Student: The target is a bacterial DUF1456 domain-containing protein.

Target sequence: MTNNDILRSLRYTFDFSDDEMISIFGLGTLEISRTEVSDWLKKDDDPESKPIYDKDLAAFLNGLIIKNRGKKEGEQPLPEKSLNNNTIFRKLKIAMNMKDEDILDTLDLIGFRFGKHELSALFRKPEQSQYRPCKDQVLRNFLRGLQEKYRPAGGS

Starting minibinder sequence: MTEFERYQKTLKEARKMLEKAKKEKDPKKKRALLDEMYDYMMEQDIDPYLEMIIYELVEQELEQ

Structure prediction before any mutation:
């Protein structure tokens, strides 16, 4: 699953316009043009499709968090330069203001069985002995669950 | 204690634990100290958004 797949899935789930996408990137401290957004949203088989890299996807996810939750007071970390599925999943959890139960319920909407022990392991850090890398299948199903939860009108 | 005060306390304590771990020369002991720090952070029952901010600050400081 590519970063472009993730961006397209989020645009679809929340029915964002290109202007809304640009605004979200800007909240994440990345100014982009309409052309850049359009090229990132193109399907992989489009010859004009361009890859969105980790740092740019991170800016979008951080912008989504700020859009939904507001910017918190206090010391702020530097923008991320790399992502993995665990970090993407965590940012989505924060952006949607979900508890672990909400995540499990979201996965259950699409019939994807996932235990709370397995979920806890996804949110540990790589340095921790109980850390487990998030497989693409898990993140893909979570994105499908978000579609079911947040895009009700056309999804049946 | 307010949510922001709990965040400040958690960040301050996590930084103390991080400093101790960074001084440890034995890789196995260093990993155990880092595990302890992360477990402490998870146990503080703070807003997950604030917890993520602490996480990212600590990770960036560890990579120095």
């Amino acid at each position: 699953m590519t970063n472009n797949d993730i961006l397209r899935s989020l645009r679809y789930t929340f029915d964002f316009s290109d202007d809304e996408m640009i605004s979200i990137f800007g909240l994440g401290t990345l100014e982009i043009s309409r052309t850049e957004v359009s090229d990132w949203l193109k399907k992989d088989d489009d010859p004009e499709s361009k890859p969105i890299y980790d740092k740019d996807l991170a800016a979008f996810l951080n912008g989504l968090i700020i859009k939904n939750r507001g910017k918190k007071e206090g010391e702020q970390p530097l923008p991320e330069k790399s992502l993995n599925n665990n970090t993407i999943f965590r940012k989505l959890k924060i952006a949607m203001n979900m508890k672990d139960e909400d995540i499990l319920d979201t996965l259950d909407l699409i019939g994807f069985r996932f235990g709370k022990h397995e979920l806890s392991a996804l949110f540990r850090k790589p340095e921790q002995s109980q850390y487990r890398p998030c497989k693409d299948q898990v993140l893909r199903n979570f994105l499908r669950g978000l579609q079911e939860k947040y895009r009700p009108a056309g999804g049946s | 204690m307010t949510e922001f005060e709990r965040y400040q306390k958690t960040l301050k304590e996590a930084r103390k634990m991080l400093e101790k771990a960074k001084k440890e020369k034995d890789p196995k002991k260093k990993r155990a100290l880092l595990d302890e720090m992360y477990d402490y952070m998870m146990e503080q029952d703070i807003d997950p958004y604030l917890e993520m901010i602490i996480y990212e600050l600590v990770e960036q400081e560890l990579e120095q």

All structures and outcomes here are computed predictions of the interface, not measurements. What does the binder change L57I do?

Tutor: It leaves predicted affinity about the same. L57, on the binder's third helix, rests against target E75 and P77. Isoleucine keeps both contacts and also reaches target Q76, with no evident benefit. The starting design remains the running best.

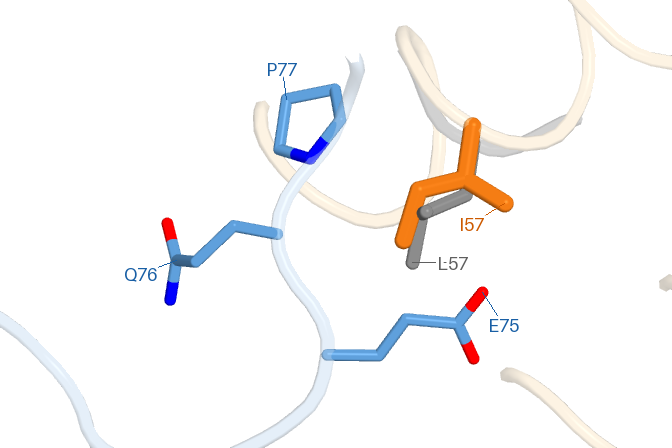
L57I beside target E75, Q76 and P77, with the old side chain gray, the new one orange and target residues blue. The close-ups each come from a single predicted structure, whose polar contacts are dashed; the description keeps to bonds found in a majority of the models.

Student: What about Y49R, earlier in that helix?

Tutor: That is a large predicted loss. Binder Y49 lies against target I65, R69, K72 and I94 and hydrogen bonds to the backbone of G70. The mutant has no reliable modelled placement. Arginine probably fits poorly because it brings positive charge to a site made of two isoleucines and two already positive residues.

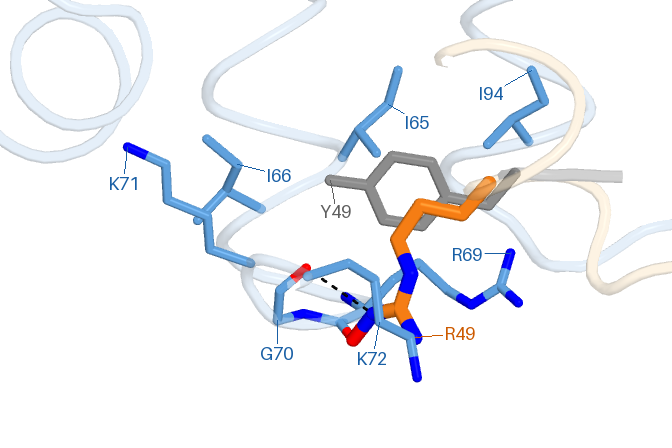
Y49R with nearby target residues, including I65, R69, K72 and I94.

Student: How does Q60E fare?

Tutor: It is expected to reduce affinity sharply. Binder Q60, near the end of the third helix, touches target L78 and hydrogen bonds to its backbone. How the mutant would sit is uncertain, but glutamate lacks glutamine's hydrogen bond donor, and its charge may be unwelcome by a target loop carrying E75 and E80.

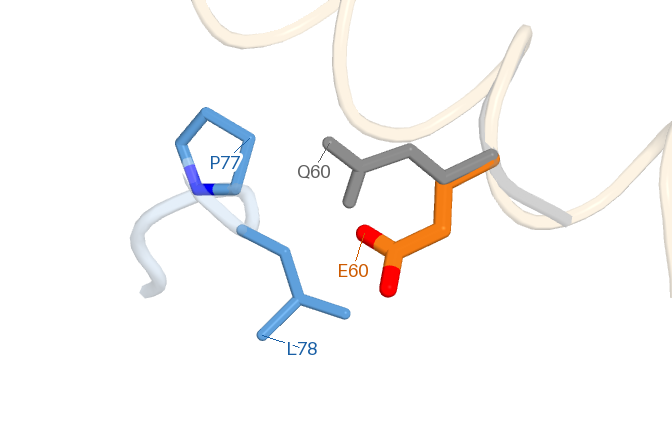
Q60E laid onto the earlier design's pose, beside target P77 and L78.

Student: And Y38L, on the second helix?

Tutor: Predicted affinity falls steeply. The ring of binder Y38 lies against target K125 and Q128, and with leucine no dependable complex emerges. A broad aromatic face may cover those long side chains in a way that the shorter, branched leucine cannot.

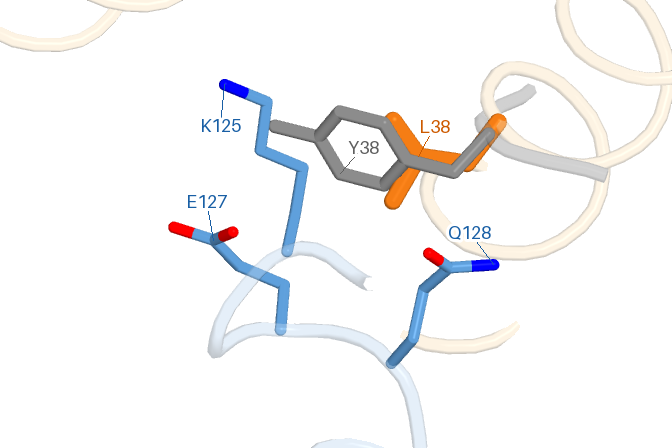
Y38L next to target K125, E127 and Q128.

Student: What happens with Y49W?

Tutor: It gives a predicted loss, though a smaller one than arginine. Tryptophan stays aromatic, but it is bulkier and lacks the hydroxyl that tyrosine can offer the backbone of target G70. It may fit badly among target I65, R69 and K72, although the mutant's placement is too uncertain to show this.

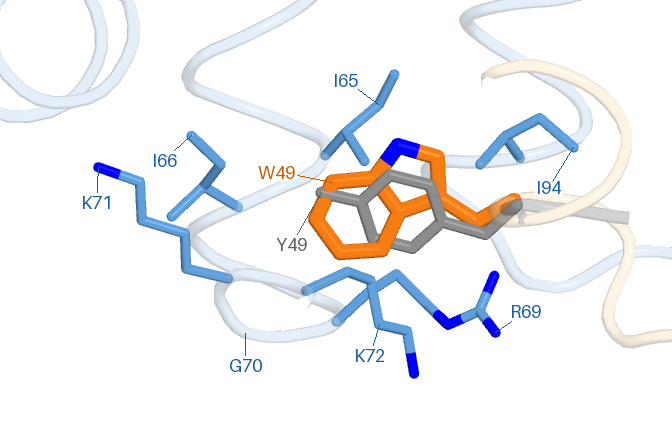
Y49W among target residues including I65, R69, G70 and K72.

Student: What does L57F do?

Tutor: It is expected to reduce affinity greatly, and no trustworthy binding arrangement is found. Since leucine and isoleucine both fit against target E75 and P77, the likely problem is the size and rigidity of the ring. The starting design is still the running best.

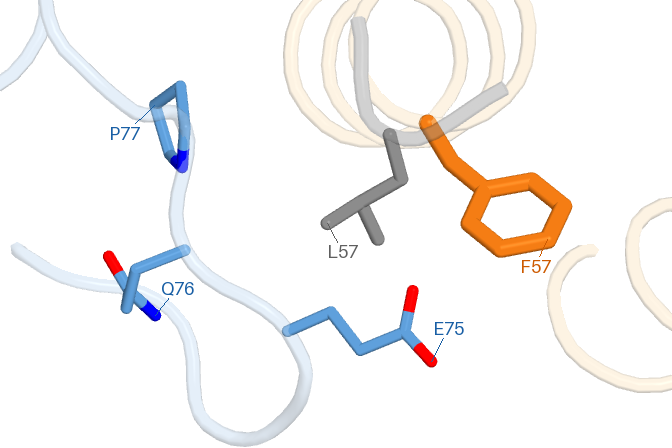
L57F beside target E75, Q76 and P77.

Student: How about M42E, on the second helix?

Tutor: This is a predicted gain. Binder M42 only grazes target Q128, whereas glutamate hydrogen bonds to it, and binder Y38 adds a contact with target E127. A hydrogen bond acceptor seems to suit this polar loop better than a greasy side chain, and the positive target R124 and K125 may favor its charge. The mutant becomes the running best.

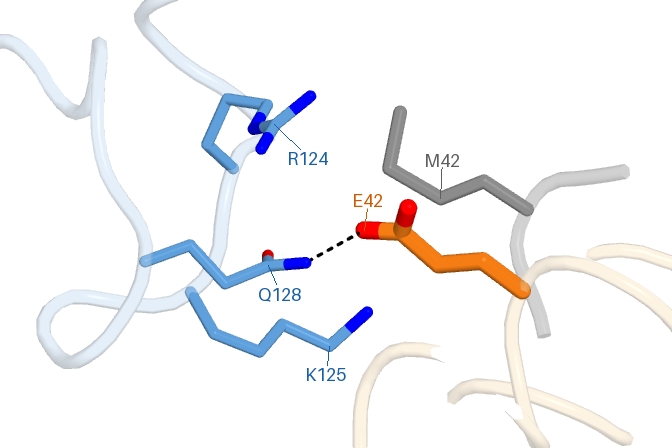
M42E with target R124, K125 and Q128.

Student: With that carried forward, what does R15K do?

Tutor: Expected affinity hardly moves. Binder R15, on the first helix, forms a salt bridge with target E75, and lysine does too, so either positive side chain appears adequate. Binder E61 no longer sits near the like-charged target E75, but that brings no clear advantage. The running best keeps R15.

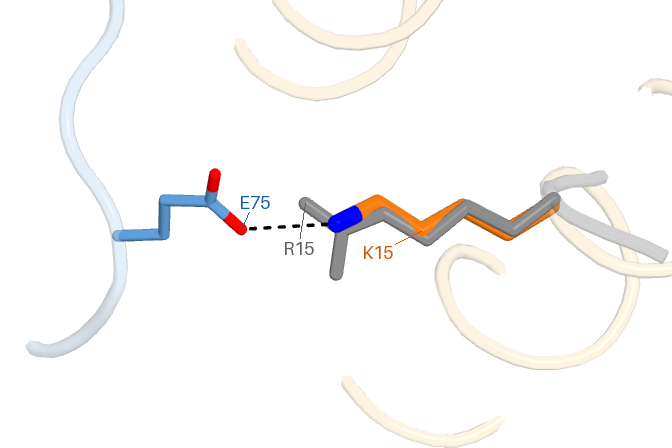
R15K beside target E75.

Student: And the charge reversal E59K, on the third helix?

Tutor: It is expected to enhance affinity. Binder E59 sits close to the negative target E127, while lysine makes no lasting target contact, so relief of repulsion is a plausible reason. Other contacts shift too. Binder D39 gains a hydrogen bond to target Q128 and binder D47 a salt bridge with target K72, while binder M52 and E56 lose their links to target I65 and K91, respectively. The running best is now M42E/E59K.

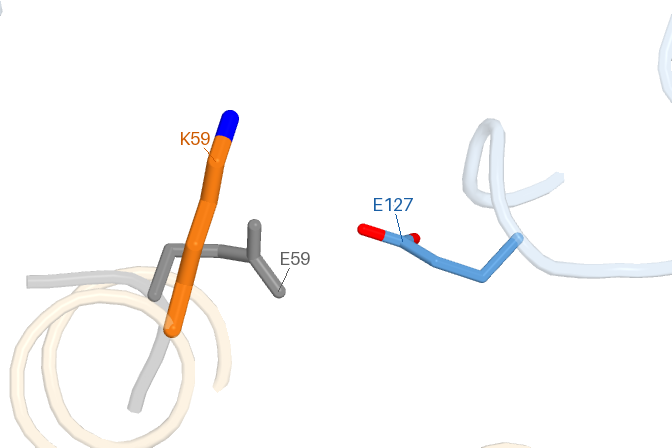
E59K near target E127.

Student: What does Y55E do on that background?

Tutor: The result is a predicted loss. Binder Y55, midway along the third helix, leans on target K125 and E127 and hydrogen bonds to E127. Glutamate still touches K125 and forms salt bridges with it and target R90, but gives up E127. Those bridges, even with new contacts from binder F4 and Y7, apparently do not repay what the tyrosine provides. Y55 stays.

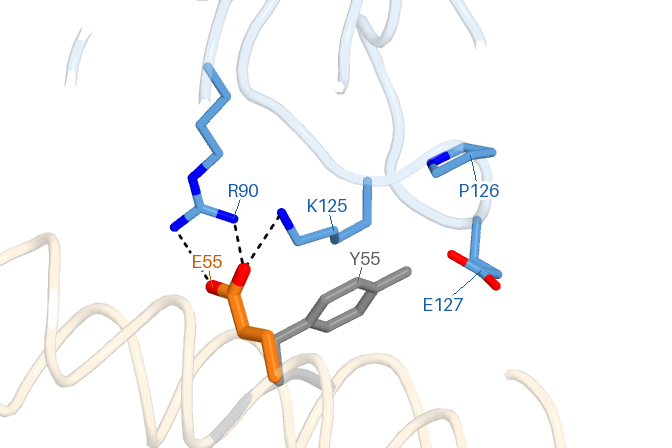
Y55E with target R90, K125, P126 and E127.

Student: What about Y49V?

Tutor: Predicted affinity rises. Valine keeps the contacts with target I65, R69 and K72, while losing I94 and the hydrogen bond to G70. Elsewhere, binder F4 meets target G74, binder Y7 hydrogen bonds to the backbone of target E75, and binder L34 reaches target E127, although binder Y55 loses its hydrogen bond there. Given the arginine and tryptophan results, a compact nonpolar residue may let the whole binder settle better. The running best becomes M42E/Y49V/E59K.

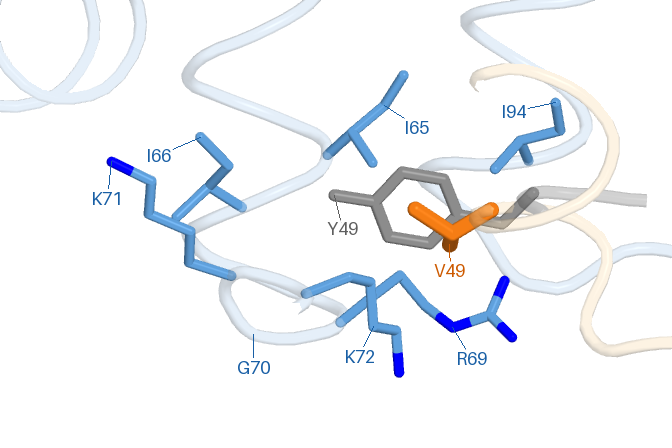
Y49V among target residues including I65, R69, K72 and I94.

Student: What if K59E then restores the original glutamate?

Tutor: That is expected to reduce affinity. Unlike the lysine, binder E59 forms a salt bridge with target K125, and binder V49 and E56 also gain contacts. However, binder E42 loses its own bridge to K125, and binder D35 and D39 let go of target Q128. E59 may compete with the second helix for this loop, so an added salt bridge need not be a net benefit. K59 is retained.

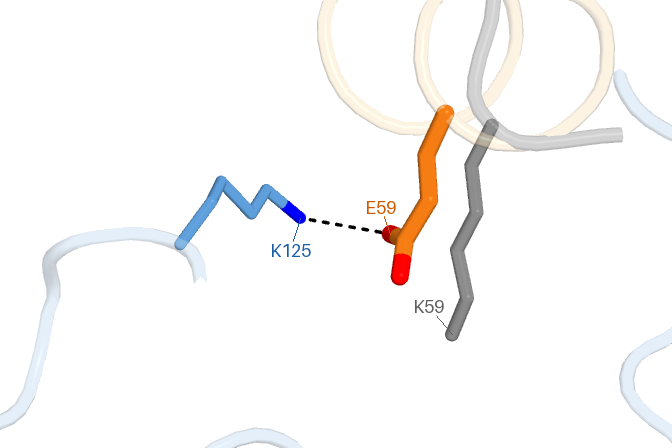
K59E beside target K125.

Student: How does L11V, on the first helix, turn out?

Tutor: It comes out as a predicted loss. Binder L11 only brushes target E75, and valine has no persistent target contact, which by itself explains little. Binder R31, E42 and E56 lose contacts with target E127, Q128 and E80, respectively, so leucine may help hold the binder's helices in position. The running best keeps it.

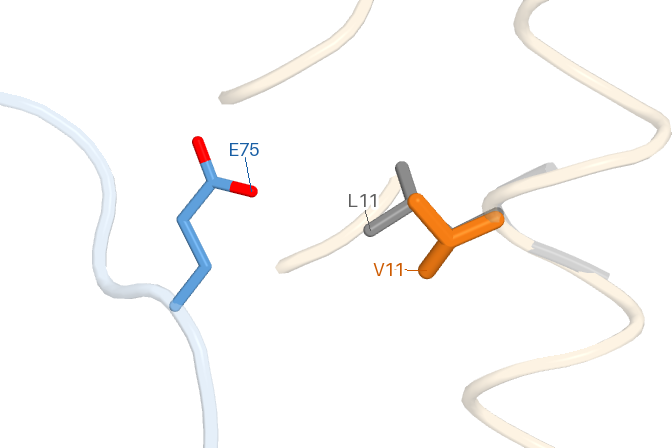
L11V near target E75.

Student: And R31P, on the second helix?

Tutor: Affinity is predicted to drop. Binder R31 rests on target E127 and hydrogen bonds to its backbone. Proline does neither, and binder L34 also loses touch with E127. Having no backbone amide hydrogen, proline may disturb the helix as well. R31 stays.

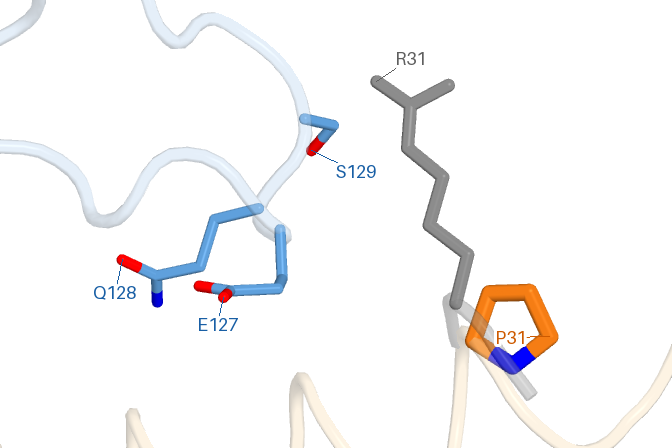
R31P with target E127, Q128 and S129.

Student: What does E56M, on the third helix, do?

Tutor: It brings a predicted gain. Binder E56 lies against target P77 and E80, which puts two negative charges together. Methionine keeps both contacts without the charge, and that probably accounts for the benefit. Binder I53 also reaches target P77, while binder Q60 loses that contact and binder Y7 loses its hydrogen bond to target E75. The change joins the running best.

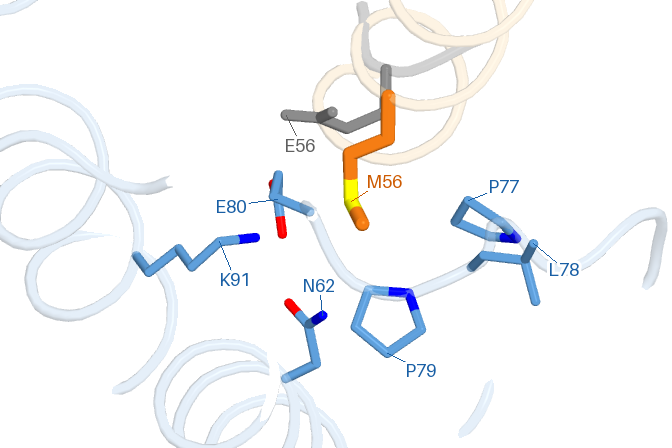
E56M with target residues including P77, E80 and K91.

Student: With M56 and V49 in place, how does Y55E fare?

Tutor: Here predicted affinity is essentially unchanged. Glutamate again bridges to target R90 and K125, and binder Q60 regains target P77, but binder E42 loses its bridge to K125. In this background binder Y55 touches only K125, with no hydrogen bond to target E127 to give up, which may be why the same change costs less than before. The running best keeps Y55.

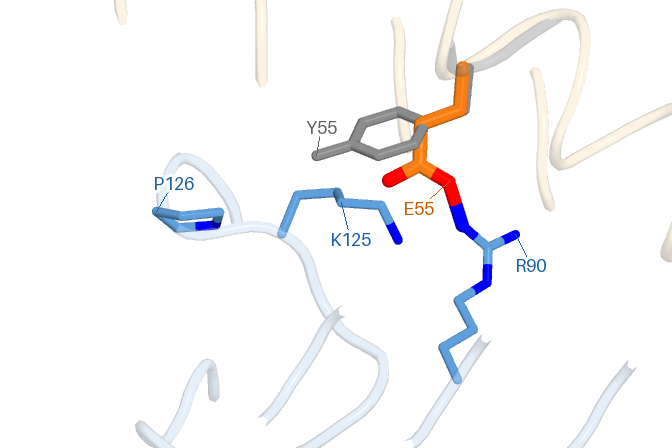
Y55E with target R90, K125 and P126.

Student: Which design is best overall?

Tutor: M42E/Y49V/E56M/E59K, which shows a large predicted gain over the start and has a confidently modelled interface.

Its sequence: MTEFERYQKTLKEARKMLEKAKKEKDPKKKRALLDEMYDYMEEQDIDPVLEMIIYMLVKQELEQ

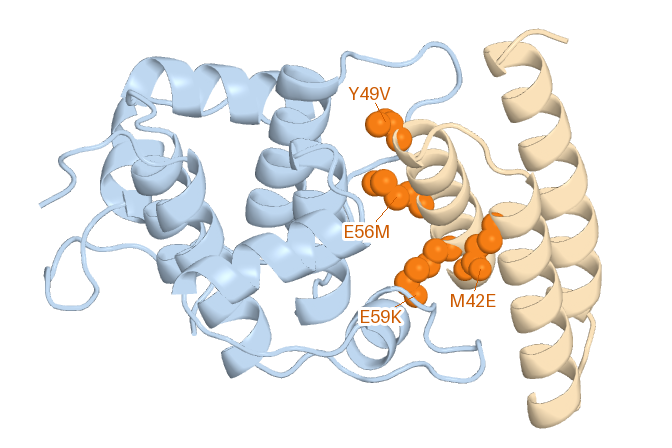
The whole final complex, with the target pale blue, the binder pale orange and the side chains of M42E/Y49V/E56M/E59K as orange spheres.

Student: So what does this target want from a binder?

Tutor: The predictions favor a largely nonpolar third helix. That means a compact V49 against target I65, R69 and K72, binder M52 on target I65 and I94, and binder I53, an uncharged M56 and leucine or isoleucine at 57 around target P77. Polar contacts flank this strip: binder D47 pairs with target R69 and K72, binder Q60 bonds to the backbone of target L78, and arginine or lysine at binder position 15 meets target E75.

Along the target loop from R124 to Q128, they favor an aromatic Y38 on the binder's second helix, with R31 bonding to the loop's backbone and the acidic D39 and E42 engaging its side chains. Binder position 59 does better as lysine than glutamate, while 55 accepts tyrosine or, depending on the background, glutamate.

They argue against arginine or tryptophan at binder position 49, phenylalanine at 57, negative charge at 56, 59 or 60, leucine at 38 and proline at 31. They also disfavor trimming binder L11 to valine, even though it hardly meets the target.